The chemical problem at this site on desulfoferrodoxin was to cover exposed hydrocarbon while accommodating the polar groups mixed in with it. Isoleucine, valine and leucine side chains on strands and loops lay among asparagine, serine and charged residues, which are costly to strip of water without a partner. The binder was a nanobody, numbered sequentially along its chain rather than by an antibody scheme. All structures and binding effects here were model predictions, not experimental findings.

Target sequence: MMSESRFYICEKCGNVVGMIHDAGVPLKCCGTEMKHLAPQSCDESYEKHIPIVNYDGERVRVSVGNILHPMTDKHNISWIYLQTDRGGQRKCLEQGGKPVATFSLIDEKPLSVYAFCSNHGIWKTDVN

Starting nanobody: EVQLVESGGGLVQAGGSLRLSCVASGIGFDLFYAAWYRQPPGNERDWVATINPVFTNYADSVKGRFTVSRDNAKNTLYLQMNSLEPEDTATYYCWDLFEDIWGQGTLVTVSS

A model of the two together, with the target as the first chain:
Amino acid sequence: MMSESRFYICEKCGNVVGMIHDAGVPLKCCGTEMKHLAPQSCDESYEKHIPIVNYDGERVRVSVGNILHPMTDKHNISWIYLQTDRGGQRKCLEQGGKPVATFSLIDEKPLSVYAFCSNHGIWKTDVN
Amino acid sequence: EVQLVESGGGLVQAGGSLRLSCVASGIGFDLFYAAWYRQPPGNERDWVATINPVFTNYADSVKGRFTVSRDNAKNTLYLQMNSLEPEDTATYYCWDLFEDIWGQGTLVTVSS
């Protein structure tokens, strides 16, 4: 079974990393242990940050938020990550664009989608 | 080439109903996140309703009267308009988020 991707953040400098292989040693940045970015479960922000997902057998299309999420310098969706049964794809989003991404799949099944908000953490939708 | 084509517009009496269709066509083009807009005579294009797999949303002026829906097998977006008022007179357009394209519009005229 493919391990789910885990992301970590340094609360001092803001570095975000994804763990490719976990050897069991804590990650450190700026002299301290990095914090696990756990997907948010706060109901108040759920509609604004939910990755809305369409999978048609060849492509996964994602938009973030019931009303499309802001994409400004100070408040944006910075990247969208697709976890598959064989790996993952990450697409960085540009300011002023739309909070959307499209992923093409070859010989892999989508499992989940993550979206990272510059202000409100990481959000996840499982692909059924 | 991808395109959206609206149909179903026409003249209707106030209080009546009308169902608009928007057919999406083109290789690899499937509706996902789409919307209806309308442009009243002499005015700007106004948002009416949005549909995606999780939510539907409506402008306050049409809530309870209009219903947006989708038929995936026909790749078609619908707008059911009930209890029509003269203020609903407009050219109605559909829009797709991912292709960022508009249809040519269908005219709805509501007479008193």
């Amino acid at each position: 079974m493919m391990s789910e991707s885990r992301f970590y953040i340094c609360e001092k400098c803001g570095n975000v990393v994804g763990m490719i292989h976990d050897a069991g040693v804590p990650l450190k940045c700026c002299g301290t242990e990095m914090k696990h970015l756990a997907p948010q479960s706060c109901d108040e922000s759920y509609e604004k940050h939910i990755p809305i997902v369409n999978y048609d057998g060849e492509r996964v299309r994602v938009s973030v938020g019931n009303i499309l999420h802001p994409m400004t310098d100070k408040h944006n969706i910075s990247w969208i990550y697709l976890q598959t049964d064989r790996g993952g794809q990450r697409k960085c989003l540009e300011q002023g664009g739309k909070p959307v991404a499209t992923f093409s799949l070859i010989d892999e099944k989508p499992l989940s989608v993550y979206a990272f908000c510059s202000n409100h953490g990481i959000w996840k939708t499982d692909v059924n | 080439e991808v395109q959206l084509v609206e149909s179903g517009g026409g003249l209707v009496q106030a209080g009546g109903s009308l169902r608009l269709s928007c057919v999406a066509s083109g290789i690899g083009f499937d509706l996902f996140y789409a919307a209806w807009y309308r442009q009243p005579p002499g005015n700007e294009r106004d948002w009416v309703a949005t549909i995606n797999p999780v939510f539907t949303n409506y402008a306050d002026s049409v809530k309870g009267r209009f219903t947006v829906s989708r038929d995936n097998a026909k790749n078609t977006l619908y707008l059911q308009m009930n209890s029509l008022e003269p203020e609903d007179t407009a050219t109605y357009y559909c829009w797709d988020l991912f292709e960022d394209i508009w249809g040519q519009g269908t005219l709805v005229t509501v007479s008193s």

Initially, the binder's CDR1 placed F32 on the target's strand around I52, CDR2 gathered on the same isoleucine, and CDR3 reached the target's L68, K98 and V100. Each candidate was made from the incumbent, the best design so far, and compared with it. All replacements were in the binder.

## Candidate 1

Relative to the incumbent, N57D with L97A seemed in the model to strongly disfavor complex formation. Binder N57 in CDR2 had hydrogen-bonded to target N66, and L97 in CDR3 had rested on target L68, K98 and V100. Aspartate gave up a hydrogen-bond donor and alanine gave up bulk, but no reliable pose emerged to show whether either loss mattered.

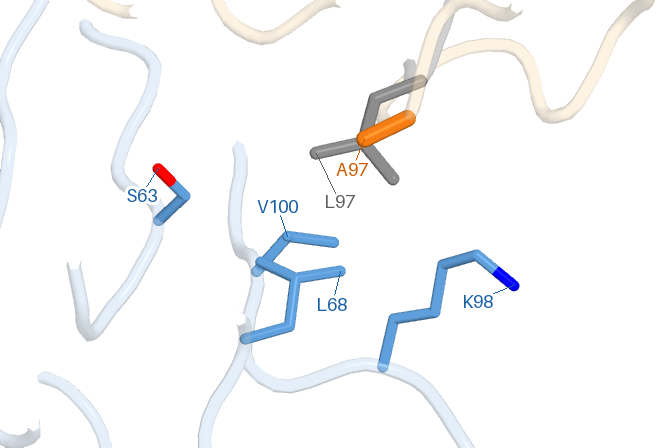
L97A near target L68, K98 and V100, with the old side chain gray, the new one orange and target residues blue. In every panel, a dashed line is a polar contact in that particular model; only those that persist from model to model count as bonds in the text.

## Candidate 2

After F32L, Y33I and L97F, the predicted interface was plausibly far less stable. In CDR1, F32 had covered target I52, V53, N54 and R61, while Y33 had touched target L68 and hydrogen-bonded to the N66 backbone. The replacements removed both rings and added one at binder position 97. Isoleucine could not supply tyrosine's hydrogen bond, though the new contacts remained uncertain.

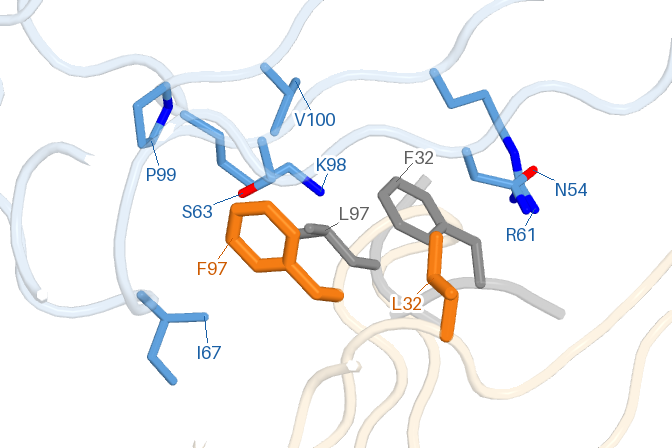
L97F and F32L with target N54, R61, K98 and V100.

## Candidate 3

The F55L, F98K form was predicted to perform much worse than the incumbent. Binder F55 in CDR2 had lain against target E47, I50, I52 and N66, and F98 in CDR3 against target R61 and V100. The model found no convincing placement. Lost aromatic surface was one possible cause, and a lysine near the target's arginine was another.

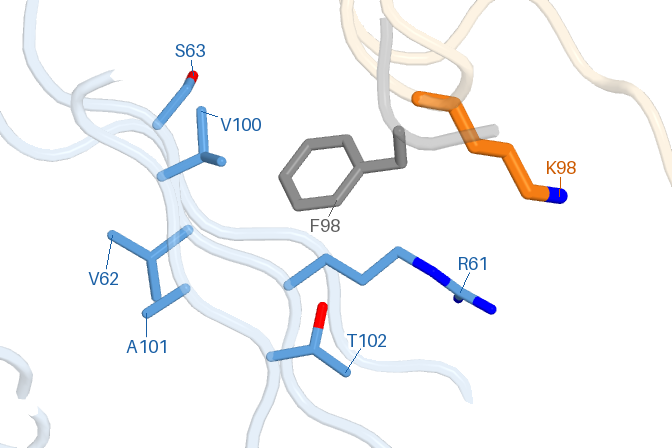
F98K beside target R61, V62 and V100.

## Candidate 4

F32L with D100N seemed, by prediction, to weigh heavily against complex formation. Leucine offered less flat surface to the target strand, and neutral asparagine could not keep the salt bridge from binder D100 in CDR3 to target K98. With the pose unresolved, their effects could not be separated. The starting design remained the incumbent.

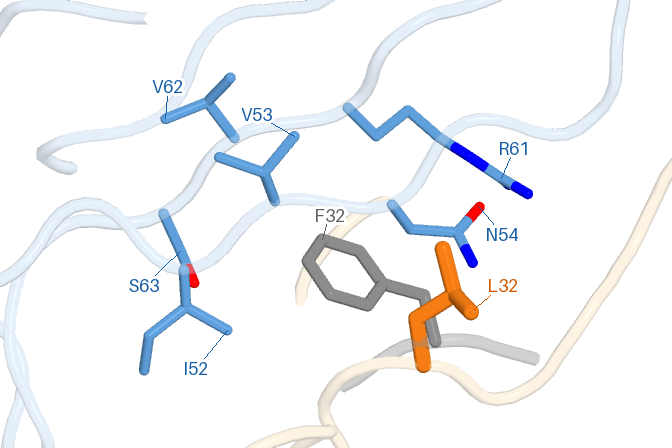
F32L against target I52, V53, N54 and R61.

## Candidate 5

Following Y33H, V54M and N57D, the modelled interface was plausibly more stable, and this candidate became the incumbent. Binder H33 kept the hydrogen bond to the target's N66 backbone, added one to S63, and leaned on N66 instead of L68. A compact ring with polar nitrogens may have suited that spot. In CDR2, the longer M54 reached target I50 as well as I52.

Binder D57 traded its listed hydrogen bond for an unfavorable approach to target E47, while binder N52 picked up a bond to target N66. In CDR3, F98 gained a backbone hydrogen bond to target K98, L97 withdrew from target K98 and V100, and D100 lost its salt bridge. The gain belonged to the replacements as a set.

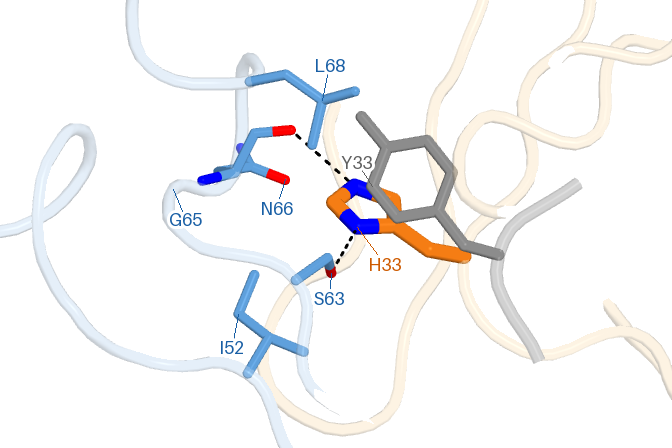
Y33H among target S63, G65, N66 and L68.

## Candidate 6

The D57F, D100E form performed far worse than the incumbent in the prediction. Phenylalanine removed the negative charge near target E47, and glutamate lengthened the binder side chain touching target K98. Both looked reasonable on charge alone, yet no dependable pose resulted, and the old contacts did not explain why.

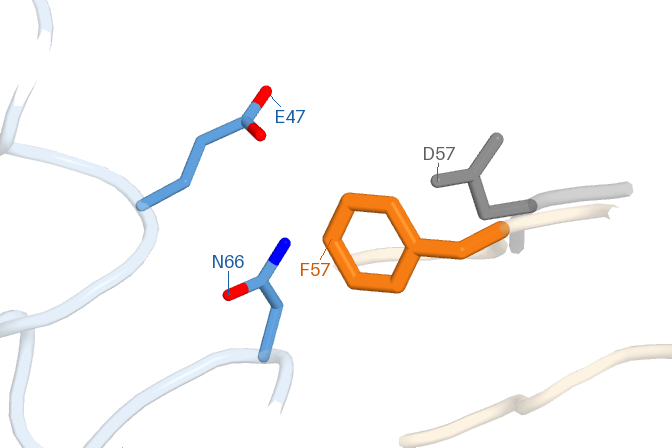
D57F near target E47 and N66.

## Candidate 7

Relative to the incumbent, F55A with E99N seemed to disfavor the computed complex. Where binder F55 had spanned target E47, I50, I52 and N66, alanine only grazed N66. Binder position 99 in CDR3 lost its faint contact with target K98, and F98 lost its backbone bond to that lysine. Uncovering the isoleucines was the likelier cost, though it was not isolated.

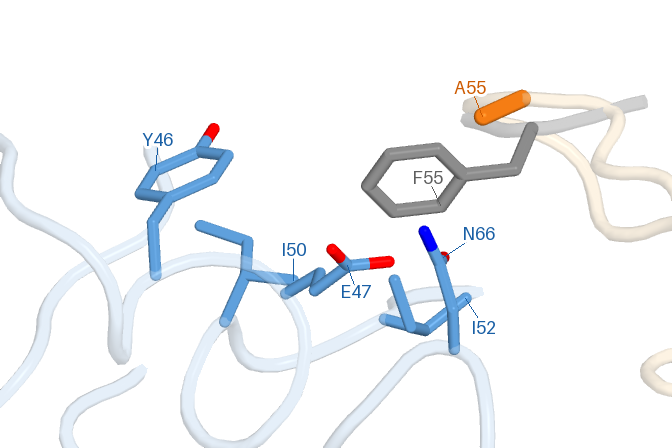
F55A facing target E47, I50, I52 and N66.

## Candidate 8

With D30Y, M54P and L97H, the predicted interface was plausibly much less stable. Binder D30 in CDR1 had made a backbone hydrogen bond to target R61, despite lying near the like-charged target D56. M54 and L97 had covered target hydrocarbon. Proline shortened one and constrained its backbone, and histidine made the other polar, but no trustworthy pose was available to test these explanations.

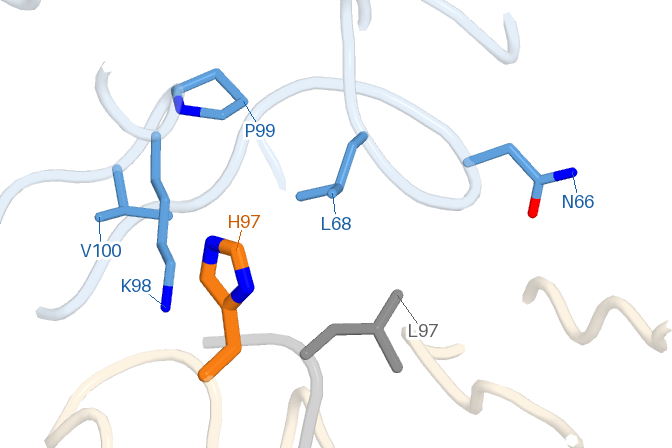
L97H near target N66, L68 and K98.

## Candidate 9

The H33Y, F98Y, D100E form was computed to fare far worse than the incumbent and could not be placed with confidence. Restoring tyrosine removed the histidine that had bonded to target S63. Binder F98 had lain on target R61, V62 and V100, where an added hydroxyl might have lacked room or a partner. Glutamate's role beside target K98 was unclear.

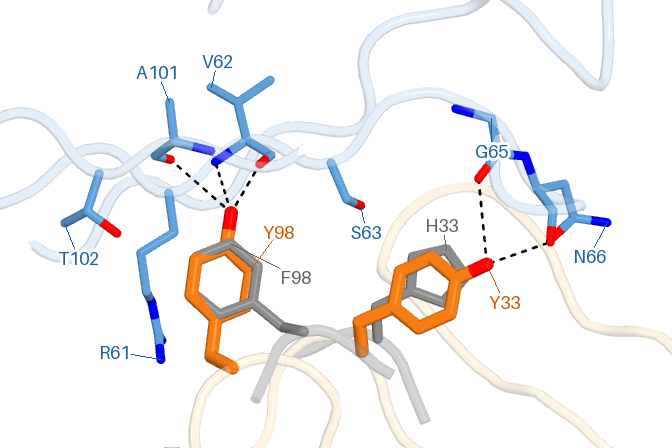
F98Y and H33Y with target R61, V62, S63 and N66.

## Candidate 10

F32L with F98P seemed to strongly disfavor complex formation in the model. Binder F32 had stretched across target I52, V53, N54, R61, V62 and S63, whereas L32 touched only N54. P98 merely brushed the target, without F98's packing or backbone bond. Binder D30 exchanged its backbone bond to target R61 for a salt bridge, and M54 reached target T125, but these gains apparently could not offset losing both rings.

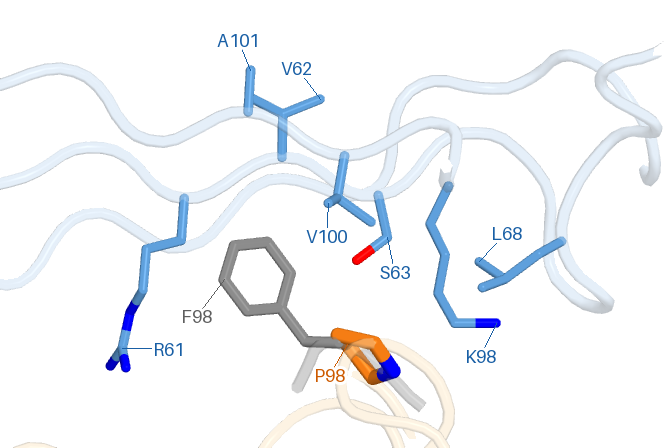
F98P near target R61, V62, K98 and V100.

## Candidate 11

After P53D, F55L and D57E, the computed interface was plausibly less stable. In CDR2, D53 hydrogen-bonded to target N54 but abandoned I52, where proline had rested. L55 retained only target N66, and E57 still faced the negative charge of target E47. Binder F98 also lost contact with target V62. The new polar bond seemed poor compensation for the nonpolar cover surrendered.

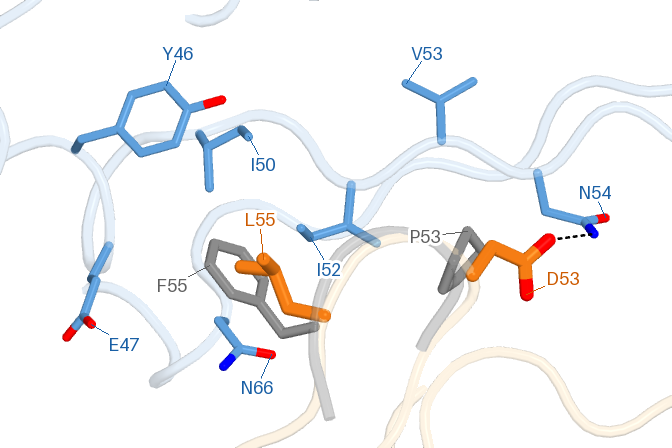
F55L and P53D with target E47, I50, I52, N54 and N66.

## Candidate 12

The N52W, P53Y form was predicted to fall far short of the incumbent. Both original binder residues had sat against target I52, with N52 also hydrogen-bonding to target N66. Large rings may have overcrowded this close-fitting part of CDR2, although the model settled on no clear arrangement.

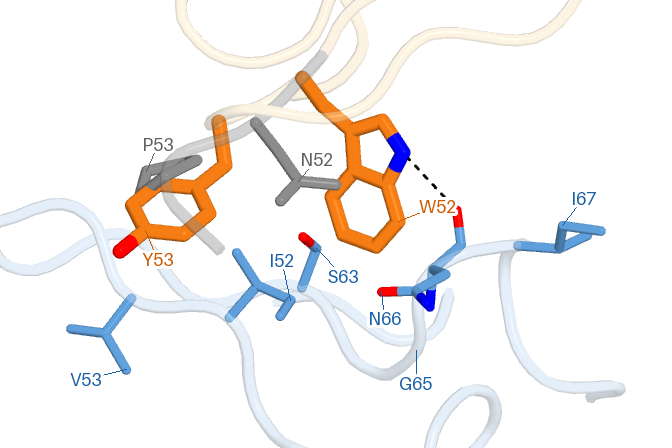
N52W and P53Y around target I52, V53 and N66.

## Candidate 13

Compared with the incumbent, H33Y, M54R and D57N seemed to disfavor the predicted complex. Binder Y33 touched target S63 and L68 without histidine's hydrogen bonds. R54 left the target's isoleucines to bond with Y46 in a helix. N57 bonded to target N66 as binder N52 let go of it. Neutralizing position 57 was thus not enough, perhaps because of the losses at 33 and 54.

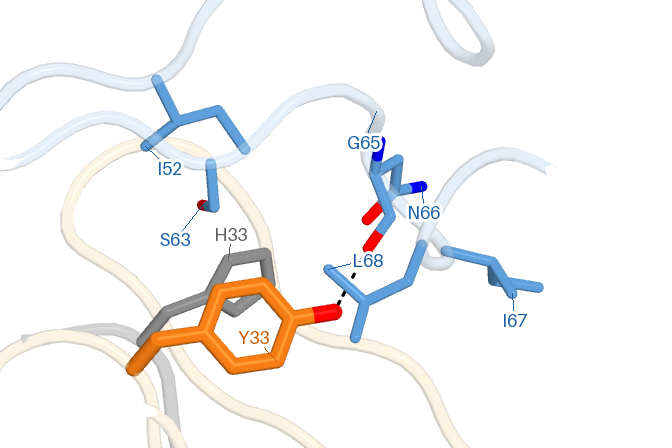
H33Y beside target S63, N66 and L68.

## Candidate 14

With A34M and L97A, the modelled interface was plausibly more stable, and both were carried into the new incumbent. Binder position 34 in CDR1 made no lasting target contact before or after. A97 still touched target L68, and neighboring F98 gained target A101. Alanine may have let CDR3 settle, or methionine may have acted within the nanobody; the contacts did not decide this. L97A and N57D, the pair from candidate 1, now coexisted in an improved design, suggesting that their effects depended on context.

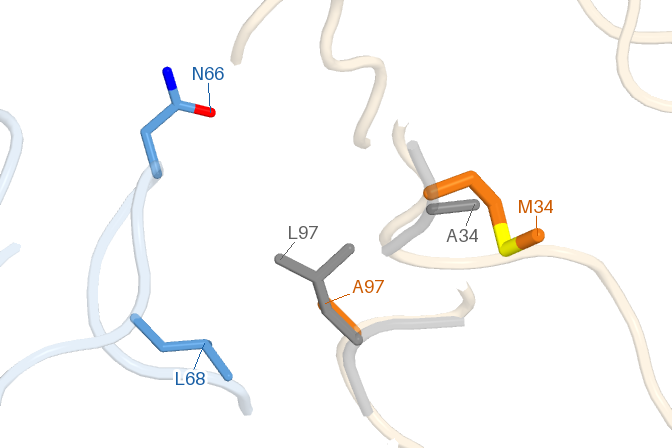
L97A and A34M with target N66 and L68.

## Candidate 15

The F29W, D30L form did much worse than the incumbent in the prediction. Binder position 29 in CDR1 had no sustained target contact with either ring. L30 lay against target R61 but lacked D30's backbone hydrogen bond. Binder F32, N52 and P53 also lost contacts with target S63, N66 and I52, respectively, suggesting a shift that spread beyond CDR1.

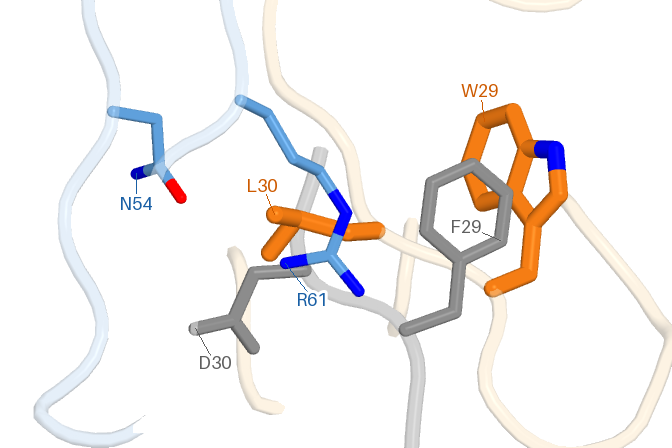
D30L and F29W near target N54 and R61.

## Candidate 16

D30G with F32L seemed to set the computed complex far behind the incumbent. Binder G30 lost the backbone bond to target R61, and L32 kept only target N54 and R61 from phenylalanine's broad footprint. Binder F29 moved onto R61, while F98 left target A101. Glycine could in principle have made the same backbone bond, so its loss hinted at an altered loop shape.

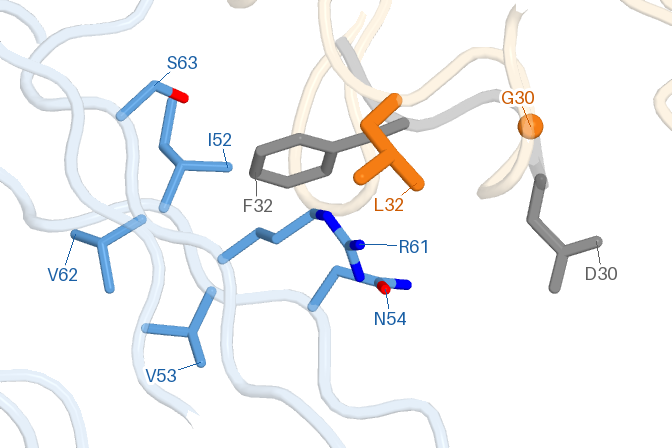
F32L and D30G with target I52, N54, R61 and S63.

## Candidate 17

After H33F and M54R, the predicted interface was plausibly far less stable, with no well-defined pose. Phenylalanine could not reproduce binder H33's hydrogen bonds to target S63 and the N66 backbone. Arginine put a charge where M54 had covered target I50 and I52. Either mismatch could have contributed.

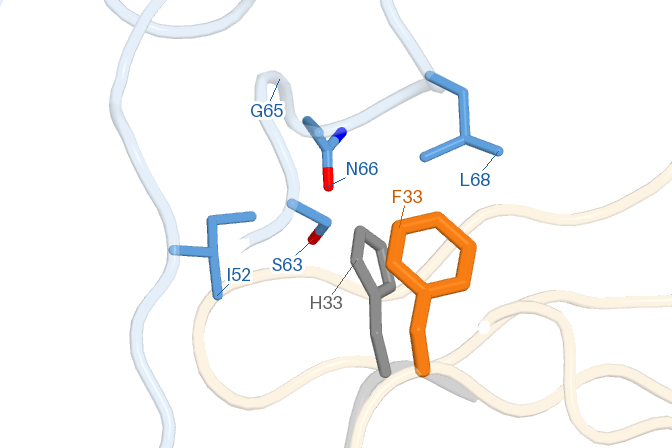
H33F among target S63, G65, N66 and L68.

## What the predictions favored

The best design was candidate 14, carrying Y33H, A34M, V54M, N57D and L97A. It was predicted to be far better than the start, although its interface was modelled with only moderate confidence.

Final nanobody: EVQLVESGGGLVQAGGSLRLSCVASGIGFDLFHMAWYRQPPGNERDWVATINPMFTDYADSVKGRFTVSRDNAKNTLYLQMNSLEPEDTATYYCWDAFEDIWGQGTLVTVSS

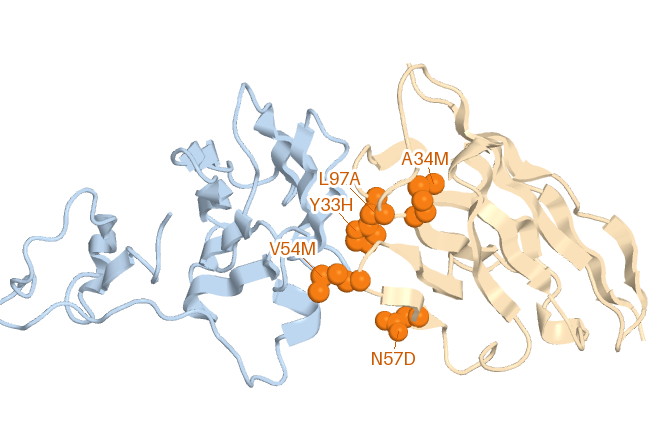
The final complex, with the target pale blue, the binder pale orange and side chains that differ from the start as orange spheres.

Because replacements always came in groups, preferences at single positions remained inferences. The predictions favored phenylalanine at binder positions 32, 55 and 98: F32 across the target's strands, F55 over I50 and I52, and F98 on R61, V62, V100 and A101. Every candidate that replaced any of them lost ground.

Around those rings, the models favored compact N52 and P53 and a flexible, nonpolar M54 against the target's isoleucines. At binder position 33 they preferred histidine, able to hydrogen-bond to target S63 and the N66 backbone, and at 30 an aspartate whose backbone engaged target R61. Alanine at 97, accompanied by M34, sufficed beside target L68. Binder D57 was tolerated near target E47 and hydrogen-bonded to N66 in the final model, while a salt bridge to target K98 appeared dispensable.

The predictions argued against shrinking the phenylalanines, crowding positions 52 and 53, disturbing CDR1 around position 30, or trading nonpolar cover of the target's isoleucines for a charged side chain and its hydrogen bond.